Editing a minibinder against a nuclear transport factor 2 family protein

Target, from Vulcaniibacterium thermophilum: MEADAWSLEQALWTGGVETYERTLAPRALTVVPAERGLLDRAATMDAIRSAPRWSRVEMLERRDMRPRADIIVLAYRAEATREDGDAYRAWCSSVYVRERDGWRLALHQQTPLPKP

Starting binder, 63 residues: MKKKRPLSRSDKAALRDFAYIMGGAIRSDLRRGKISEEEARRRMEEAMRDREQLKEWFEEQPD

The two are predicted to dock like this:
């Protein structure tokens, strides 16, 4: 059974290296708010190996659109937490491309929000 | 005008993750031979400055 893009997006927030390996497209890009914040696939994988993952995420104000049958664009506000803390908040965008056996993440970007 | 707001636990966790993410990315470029050890050290210092700017952004609230 094929997972849809929203389910894959959810899994990436809480998943580790194995989740990213299954989900990232071959030339996936990650954009983070830093001077050198454009990461290729290998750098993204190494970054995930280094970082603890979130316990929970809510994806709010979701929008999606498919400019072509094999491309889906997601936009949403993330509120991610570890255990019992206040949420990390960010506007997020992701682009998934249709591969042979499912969707794969081609691009992900976060714009952090200050707490309200 | 407005005073800085305290960081939440999630904000602090995000800042630590940012450091881990950038550290991992820099070490990846070093391991793959794209940059020297000296350049990697410079980029680590740059990433620490980027993290401080992000911290200040979390502490500020737009009007």
């Amino acid at each position: 059974m094929e997972a849809d893009a929203w389910s894959l997006e959810q899994a990436l927030w809480t998943g580790g290296v194995e989740t990213y390996e299954r989900t990232l497209a071959p030339r996936a890009l990650t954009v983070v708010p830093a001077e050198r914040g454009l990461l290729d696939r290998a750098a993204t994988m190494d970054a995930i190996r280094s970082a603890p993952r979130w316990s929970r995420v809510e994806m709010l104000e979701r929008r999606d659109m498919r400019p072509r049958a094999d491309i889906i664009v997601l936009a949403y506000r993330a509120e991610a937490t570890r255990e019992d803390g206040d949420a990390y908040r960010a506007w997020c965008s992701s682009v998934y491309v249709r591969e042979r056996d499912g969707w794969r993440l081609a691009l992900h970007q976060q714009t952090p929000l200050p707490k309200p | 005008m407005k005073k800085k707001r305290p960081l939440s636990r999630s904000d602090k966790a995000a800042l630590r993750d940012f450091a881990y993410i950038m550290g991992g990315a820099i070490r990846s470029d070093l391991r793959r031979g794209k940059i020297s050890e000296e350049e990697a050290r410079r980029r680590m210092e740059e990433a620490m400055r980027d993290r401080e700017q992000l911290k200040e952004w979390f502490e500020e609230q737009p009007d």

The binder lays two helices across the target. The first runs from target Arg82 and Tyr88, past Pro52, to Leu39, Asp40 and Asp46. The second meets the target loops carrying Glu35, Arg36 and Pro114. All structures here are computed, and every binding outcome is a prediction from a modeled interface, not a measurement. Each round edits the incumbent, the best design so far, and is compared with it.

Q: Binder Arg43 lies against target Arg36, positive beside positive. What does Arg43 to Glu do?

A: Predicted binding is about the same, so the edit is not kept. Glu43 forms a salt bridge with Arg36, but binder Glu39 loses its own, which may cancel the gain.

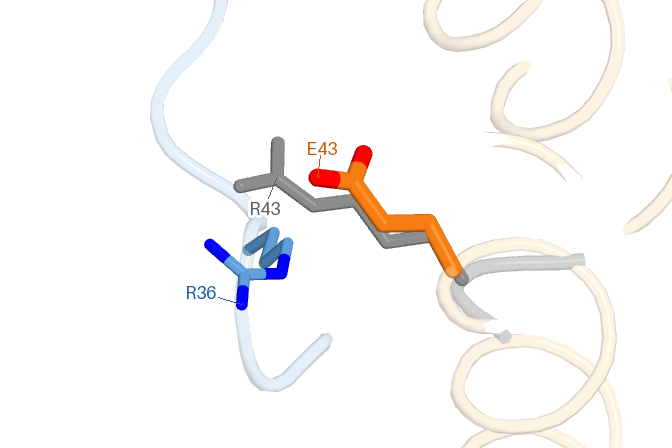
Arg43 to Glu beside target Arg36, with the old side chain gray, the new one orange and the target blue. Dashes in these pictures mark polar contacts in a single prediction; the text follows the consensus of the predictions, so the two can differ.

Q: Binder Asp17 forms a salt bridge with target Arg82. What if Asp17 to Glu accompanies Arg43 to Glu?

A: The pair comes out far ahead in the prediction and becomes the incumbent. Glu17 keeps the bridge and also packs against target Trp54, while Glu43 again pairs with Arg36. Since Glu43 alone changed little, the longer reach of Glu17 probably makes the difference.

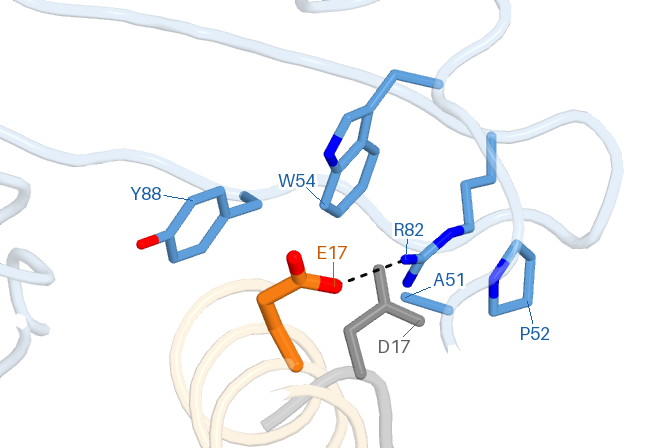
Asp17 to Glu among target Pro52, Trp54, Arg82 and Tyr88.

Q: Binder Arg9 now only grazes target Gly85 and Ala87. How does Arg9 to Glu fare?

A: It is predicted to bind worse and is dropped. Glu9 just brushes Ala87. The contacts explain little, though a negative charge may be unwelcome near target Asp84 and Asp86.

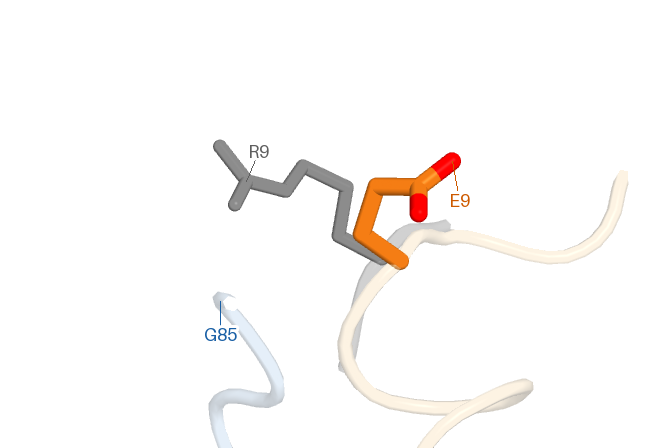
Arg9 to Glu near target Gly85.

Q: Binder Ala25 rests on target Leu39, and Ser28 sits against Ala43 and hydrogen-bonds to Asp46. What about Ala25 to Phe with Ser28 to Tyr?

A: The variant is far less likely to bind, by the model, which cannot place it reliably. The helix probably lies too close to the target for these rings, though either could be responsible.

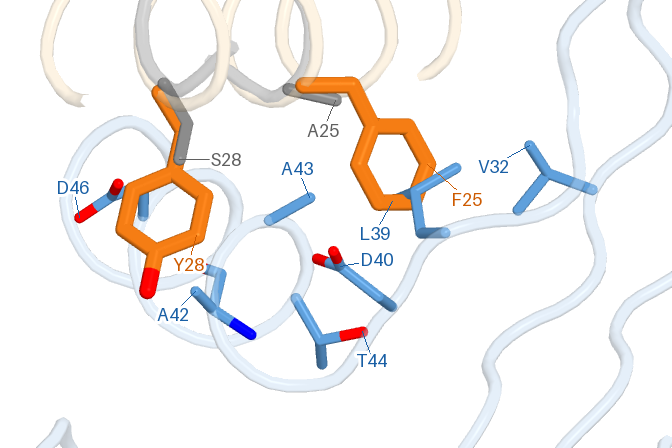
Ala25 to Phe and Ser28 to Tyr, overlaid on the earlier pose, near target Leu39, Ala43 and Asp46.

Q: Binder Arg32 bridges to target Asp40 and leans on Ala42. What follows from Arg32 to Ala?

A: Predicted binding is much weaker, with no dependable pose. Alanine has neither the charge nor the reach for those contacts, suggesting that Arg32 anchors this end of the helix.

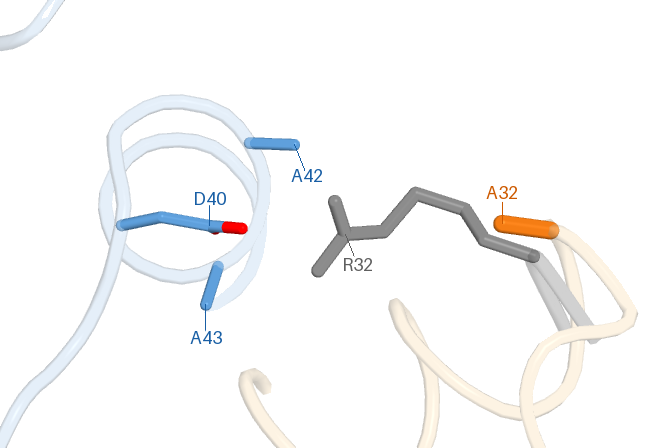
Arg32 to Ala near target Asp40, Ala42 and Ala43.

Q: Besides Arg32's hold on target Asp40, binder Asp50 touches Ala34 and hydrogen-bonds to the Glu35 backbone. What of Arg32 to Lys with Asp50 to Ala?

A: This falls far behind in the prediction, and its placement is uncertain. Lysine keeps the charge without arginine's broad hydrogen-bonding tip, and alanine gives up the bond to the backbone. Either loss might be enough.

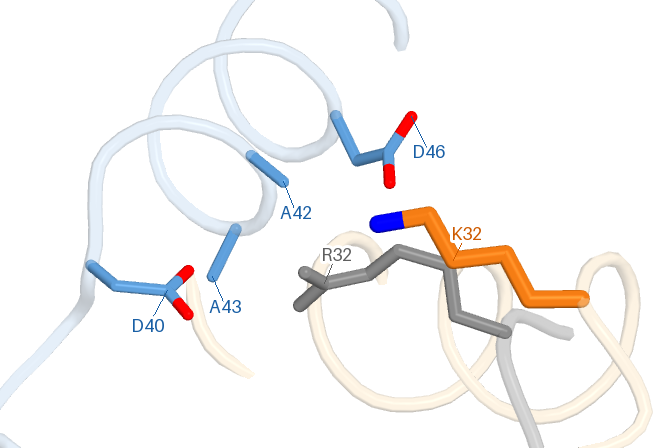
Arg32 to Lys near target Asp40, Ala42 and Asp46.

Q: Binder Phe18 packs against target Ala34. What happens with Phe18 to Trp?

A: It is predicted to bind much worse, and the incumbent stands. Trp18 contacts Pro33 instead, and its double ring may be too bulky beside this loop.

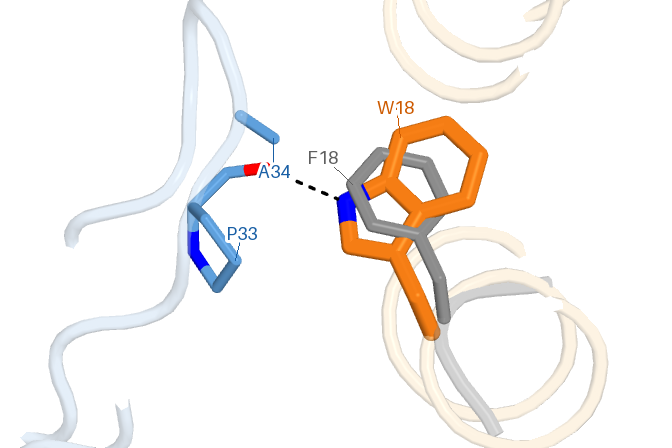
Phe18 to Trp beside target Pro33 and Ala34.

Q: Binder Arg5 skims target Pro114 and Lys115, while Glu46 lies against the like-charged Glu35 and bridges to Arg36. How do Arg5 to Glu and Glu46 to Tyr fare?

A: Predicted binding is far weaker, and no clear pose emerges. Losing the Arg36 bridge is a plausible cause, but the edits cannot be separated.

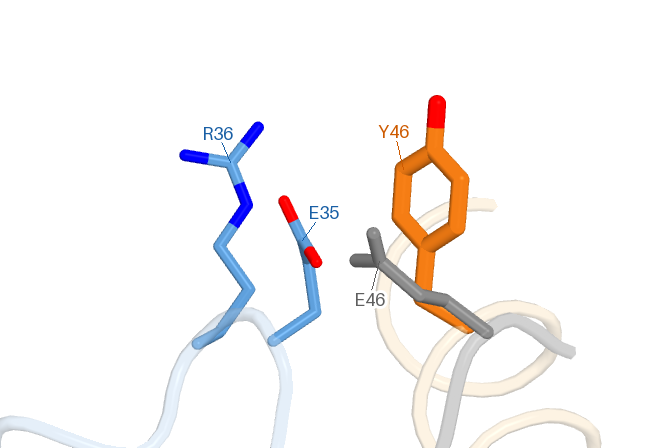
Glu46 to Tyr beside target Glu35 and Arg36.

Q: Binder Tyr20 covers target Ala51 and Pro52 and makes a backbone hydrogen bond with Ser50, while Phe58 rests on Pro112 and Pro114. What about Tyr20 to Phe with Phe58 to Leu?

A: The pair lands far behind in the prediction, without a trustworthy pose. Aromatic rings stack well on proline, so Leu58 may be a poor substitute, though Tyr20's lost hydroxyl could also matter.

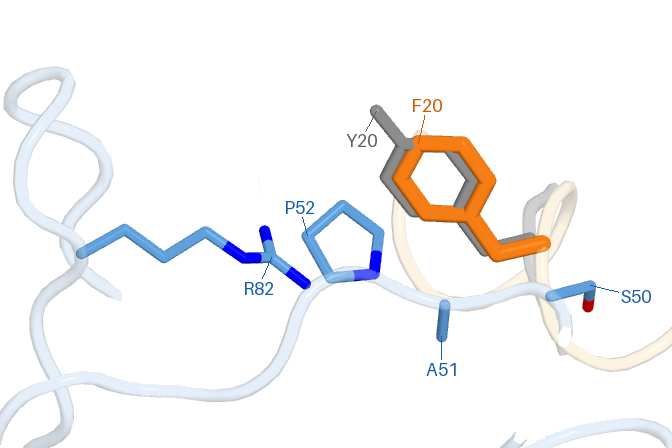
Tyr20 to Phe near target Ser50, Ala51 and Pro52.

Q: Binder Phe18 still sits on target Ala34. What does Phe18 to His do?

A: Predicted binding is stronger, and this becomes the incumbent. His18 packs against Pro33 and hydrogen-bonds to its backbone. A compact polar ring seems to suit this loop better than phenylalanine or the larger tryptophan.

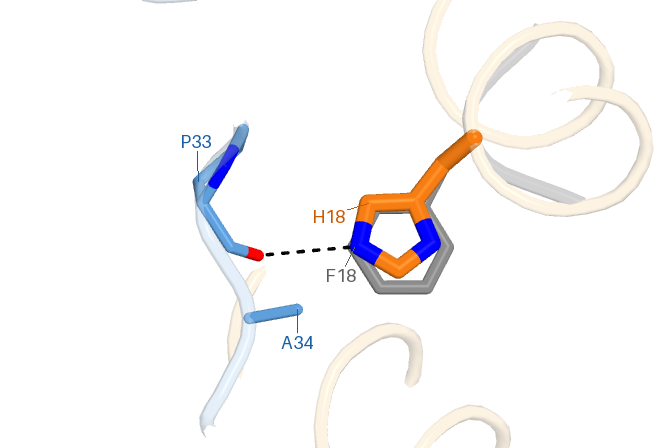
Phe18 to His beside target Pro33 and Ala34.

Q: Binder Arg16 pairs with target Asp86, and Asp50 bonds to the Glu35 backbone. What comes of Arg16 to Tyr with Asp50 to Ile?

A: The result is much less likely to bind, by the model, and has no settled pose. Each edit removes a polar link, so either could account for the drop.

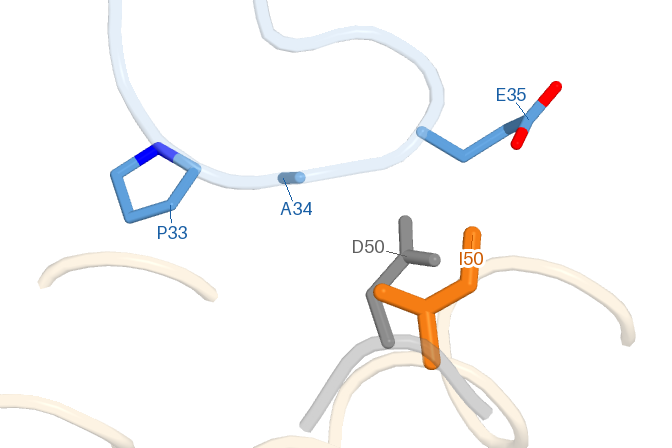
Asp50 to Ile near target Pro33, Ala34 and Glu35.

Q: Binder Glu17 contacts target Trp54 and Arg82, while Asp29 and Asp63 merely brush Ala43 and Lys115, respectively. What about Glu17 to Gln, Asp29 to Glu and Asp63 to Gln?

A: Together they come out ahead in the prediction, and all are carried forward. Gln17 stays against Trp54 and trades the Arg82 salt bridge for a hydrogen bond, so length may matter more than charge here. Glu29 and Gln63 make no lasting target contact, and binder Phe58 gains one with Leu113. No single edit can take the credit.

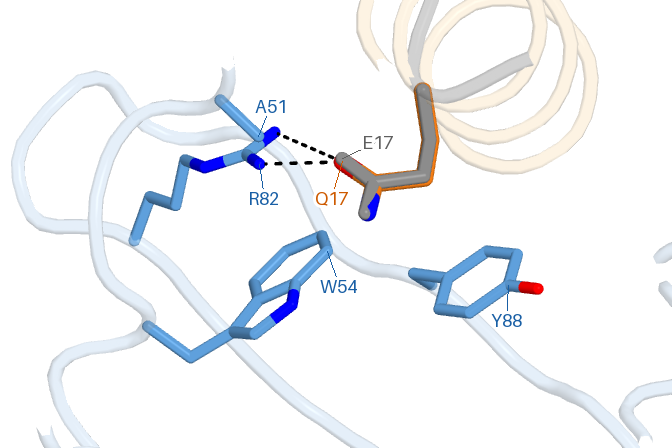
Glu17 to Gln among target Trp54, Arg82 and Tyr88.

Q: Binder Ala19 has no regular contact with the target. What does Ala19 to Gly change?

A: Predicted binding is essentially level, so Ala19 stays. Gly19 is also clear of the target, which probably explains the indifference.

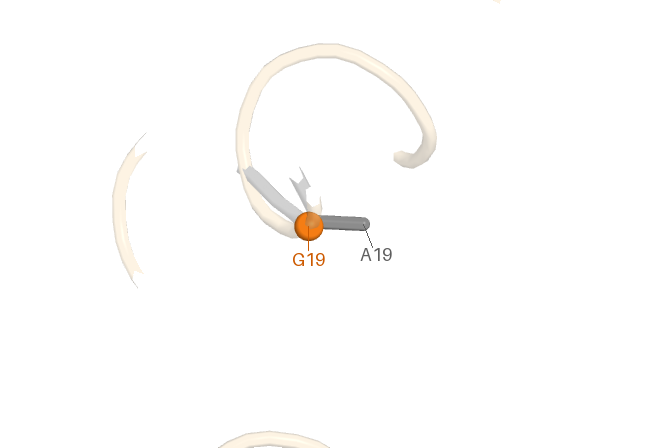
Ala19 to Gly, with no target residue close enough to draw.

Q: Binder Arg5 grazes target Pro114 and Lys115, Glu46 bridges to Arg36, and Phe58 lies on Leu113 and Pro114. What of Arg5 to Gln, Glu46 to Met and Phe58 to Ser?

A: This set is predicted to bind far worse and cannot be positioned with confidence. Giving up both a salt bridge and a hydrophobic contact may loosen the second helix.

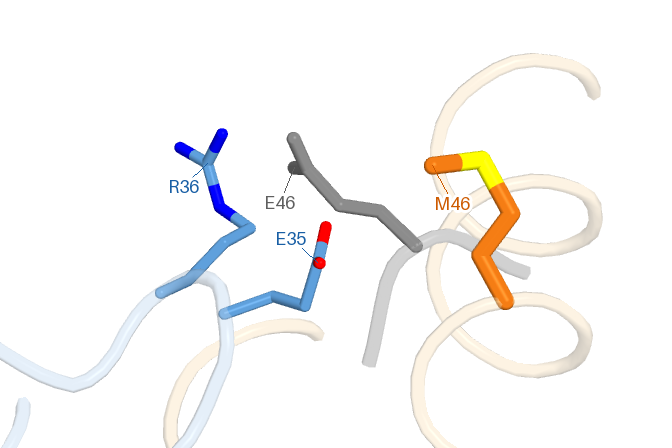
Glu46 to Met beside target Glu35 and Arg36.

Q: Binder Arg9 now bonds to the target's Gly85 backbone, Arg32 pairs with Asp40, and Phe58 covers Leu113 and Pro114. How do Arg9 to Glu, Arg32 to Gln and Phe58 to Gln fare?

A: They trail far behind in the prediction, with the pose unresolved. Replacing either arginine alone was unfavorable earlier, so the damage may well be shared.

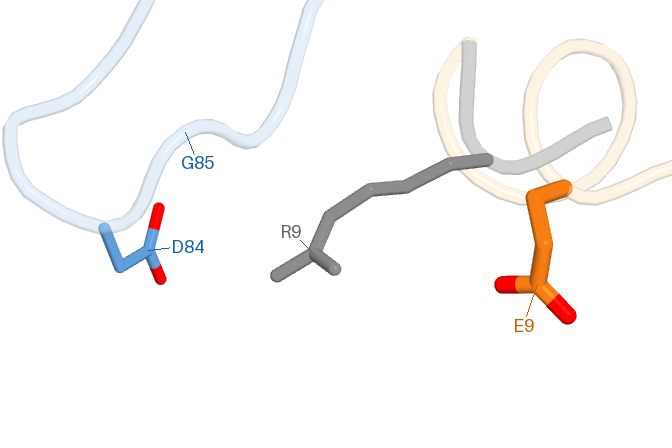
Arg9 to Glu near target Asp84 and Gly85.

Q: Binder Ala25 touches target Leu39, Glu46 pairs with Arg36, and Asp50 bonds to the Glu35 backbone. What about Ala25 to Ile, Glu46 to Arg and Asp50 to Ser?

A: Predicted binding is much weaker, and the model finds no convincing placement. Ile25 may crowd Leu39, Arg46 may repel Arg36, and Ser50 may miss the backbone, but none is tested alone.

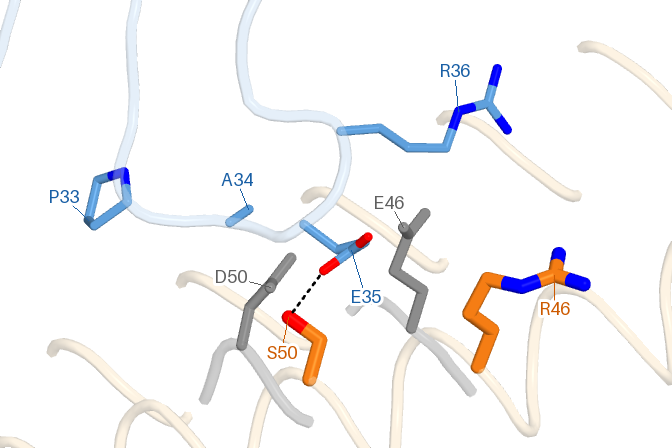
Asp50 to Ser and Glu46 to Arg near target Ala34, Glu35 and Arg36.

Q: Binder Ala25 packs against target Leu39, and Glu43 bridges to Arg36. What happens with Ala25 to Ser and Glu43 to Arg?

A: The variant is less likely to bind, by the model, and is set aside. Ser25 still touches Leu39, while Arg43 again faces a like charge. Position 43 mattered little alone in the first round, so a polar hydroxyl against leucine may contribute.

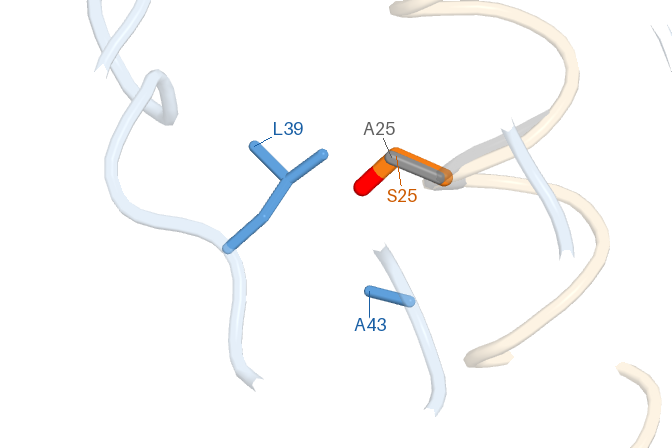
Ala25 to Ser near target Leu39 and Ala43.

The best design overall comes from round 12 and is predicted to bind far better than the start. It carries Asp17 to Gln, Phe18 to His, Asp29 to Glu, Arg43 to Glu and Asp63 to Gln.

Final binder: MKKKRPLSRSDKAALRQHAYIMGGAIRSELRRGKISEEEARREMEEAMRDREQLKEWFEEQPQ

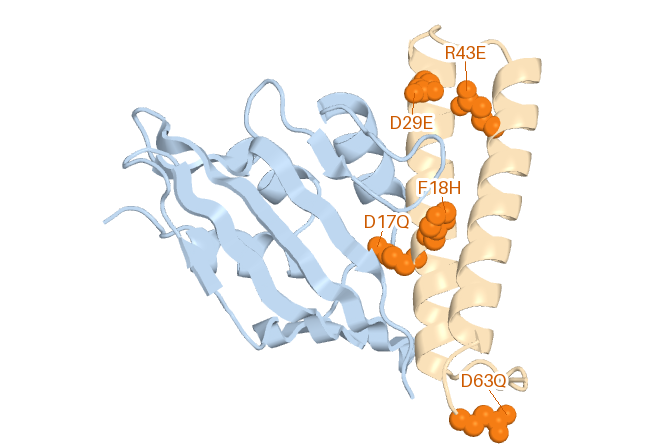
The final complex, with the target pale blue, the binder pale orange and side chains that differ from the start as orange spheres.

The predictions favor a binder with a polar side chain at position 17 long enough to reach target Trp54 and Arg82, a compact hydrogen-bonding ring at 18 for the Pro33 backbone, and arginine at 32 for Asp40. They also prefer arginine to glutamate at 9.

Evidence from combined edits is less certain. It favors keeping small residues at binder positions 25 and 28, Arg16 for target Asp86, Glu46 and perhaps Glu43 for Arg36, Asp50 for the Glu35 backbone, and Tyr20 and Phe58 against the target's prolines. By the model, the things to avoid are extra bulk at 18, 25 and 28, and stripping away the polar links to Asp40 and the Glu35 and Arg36 loop.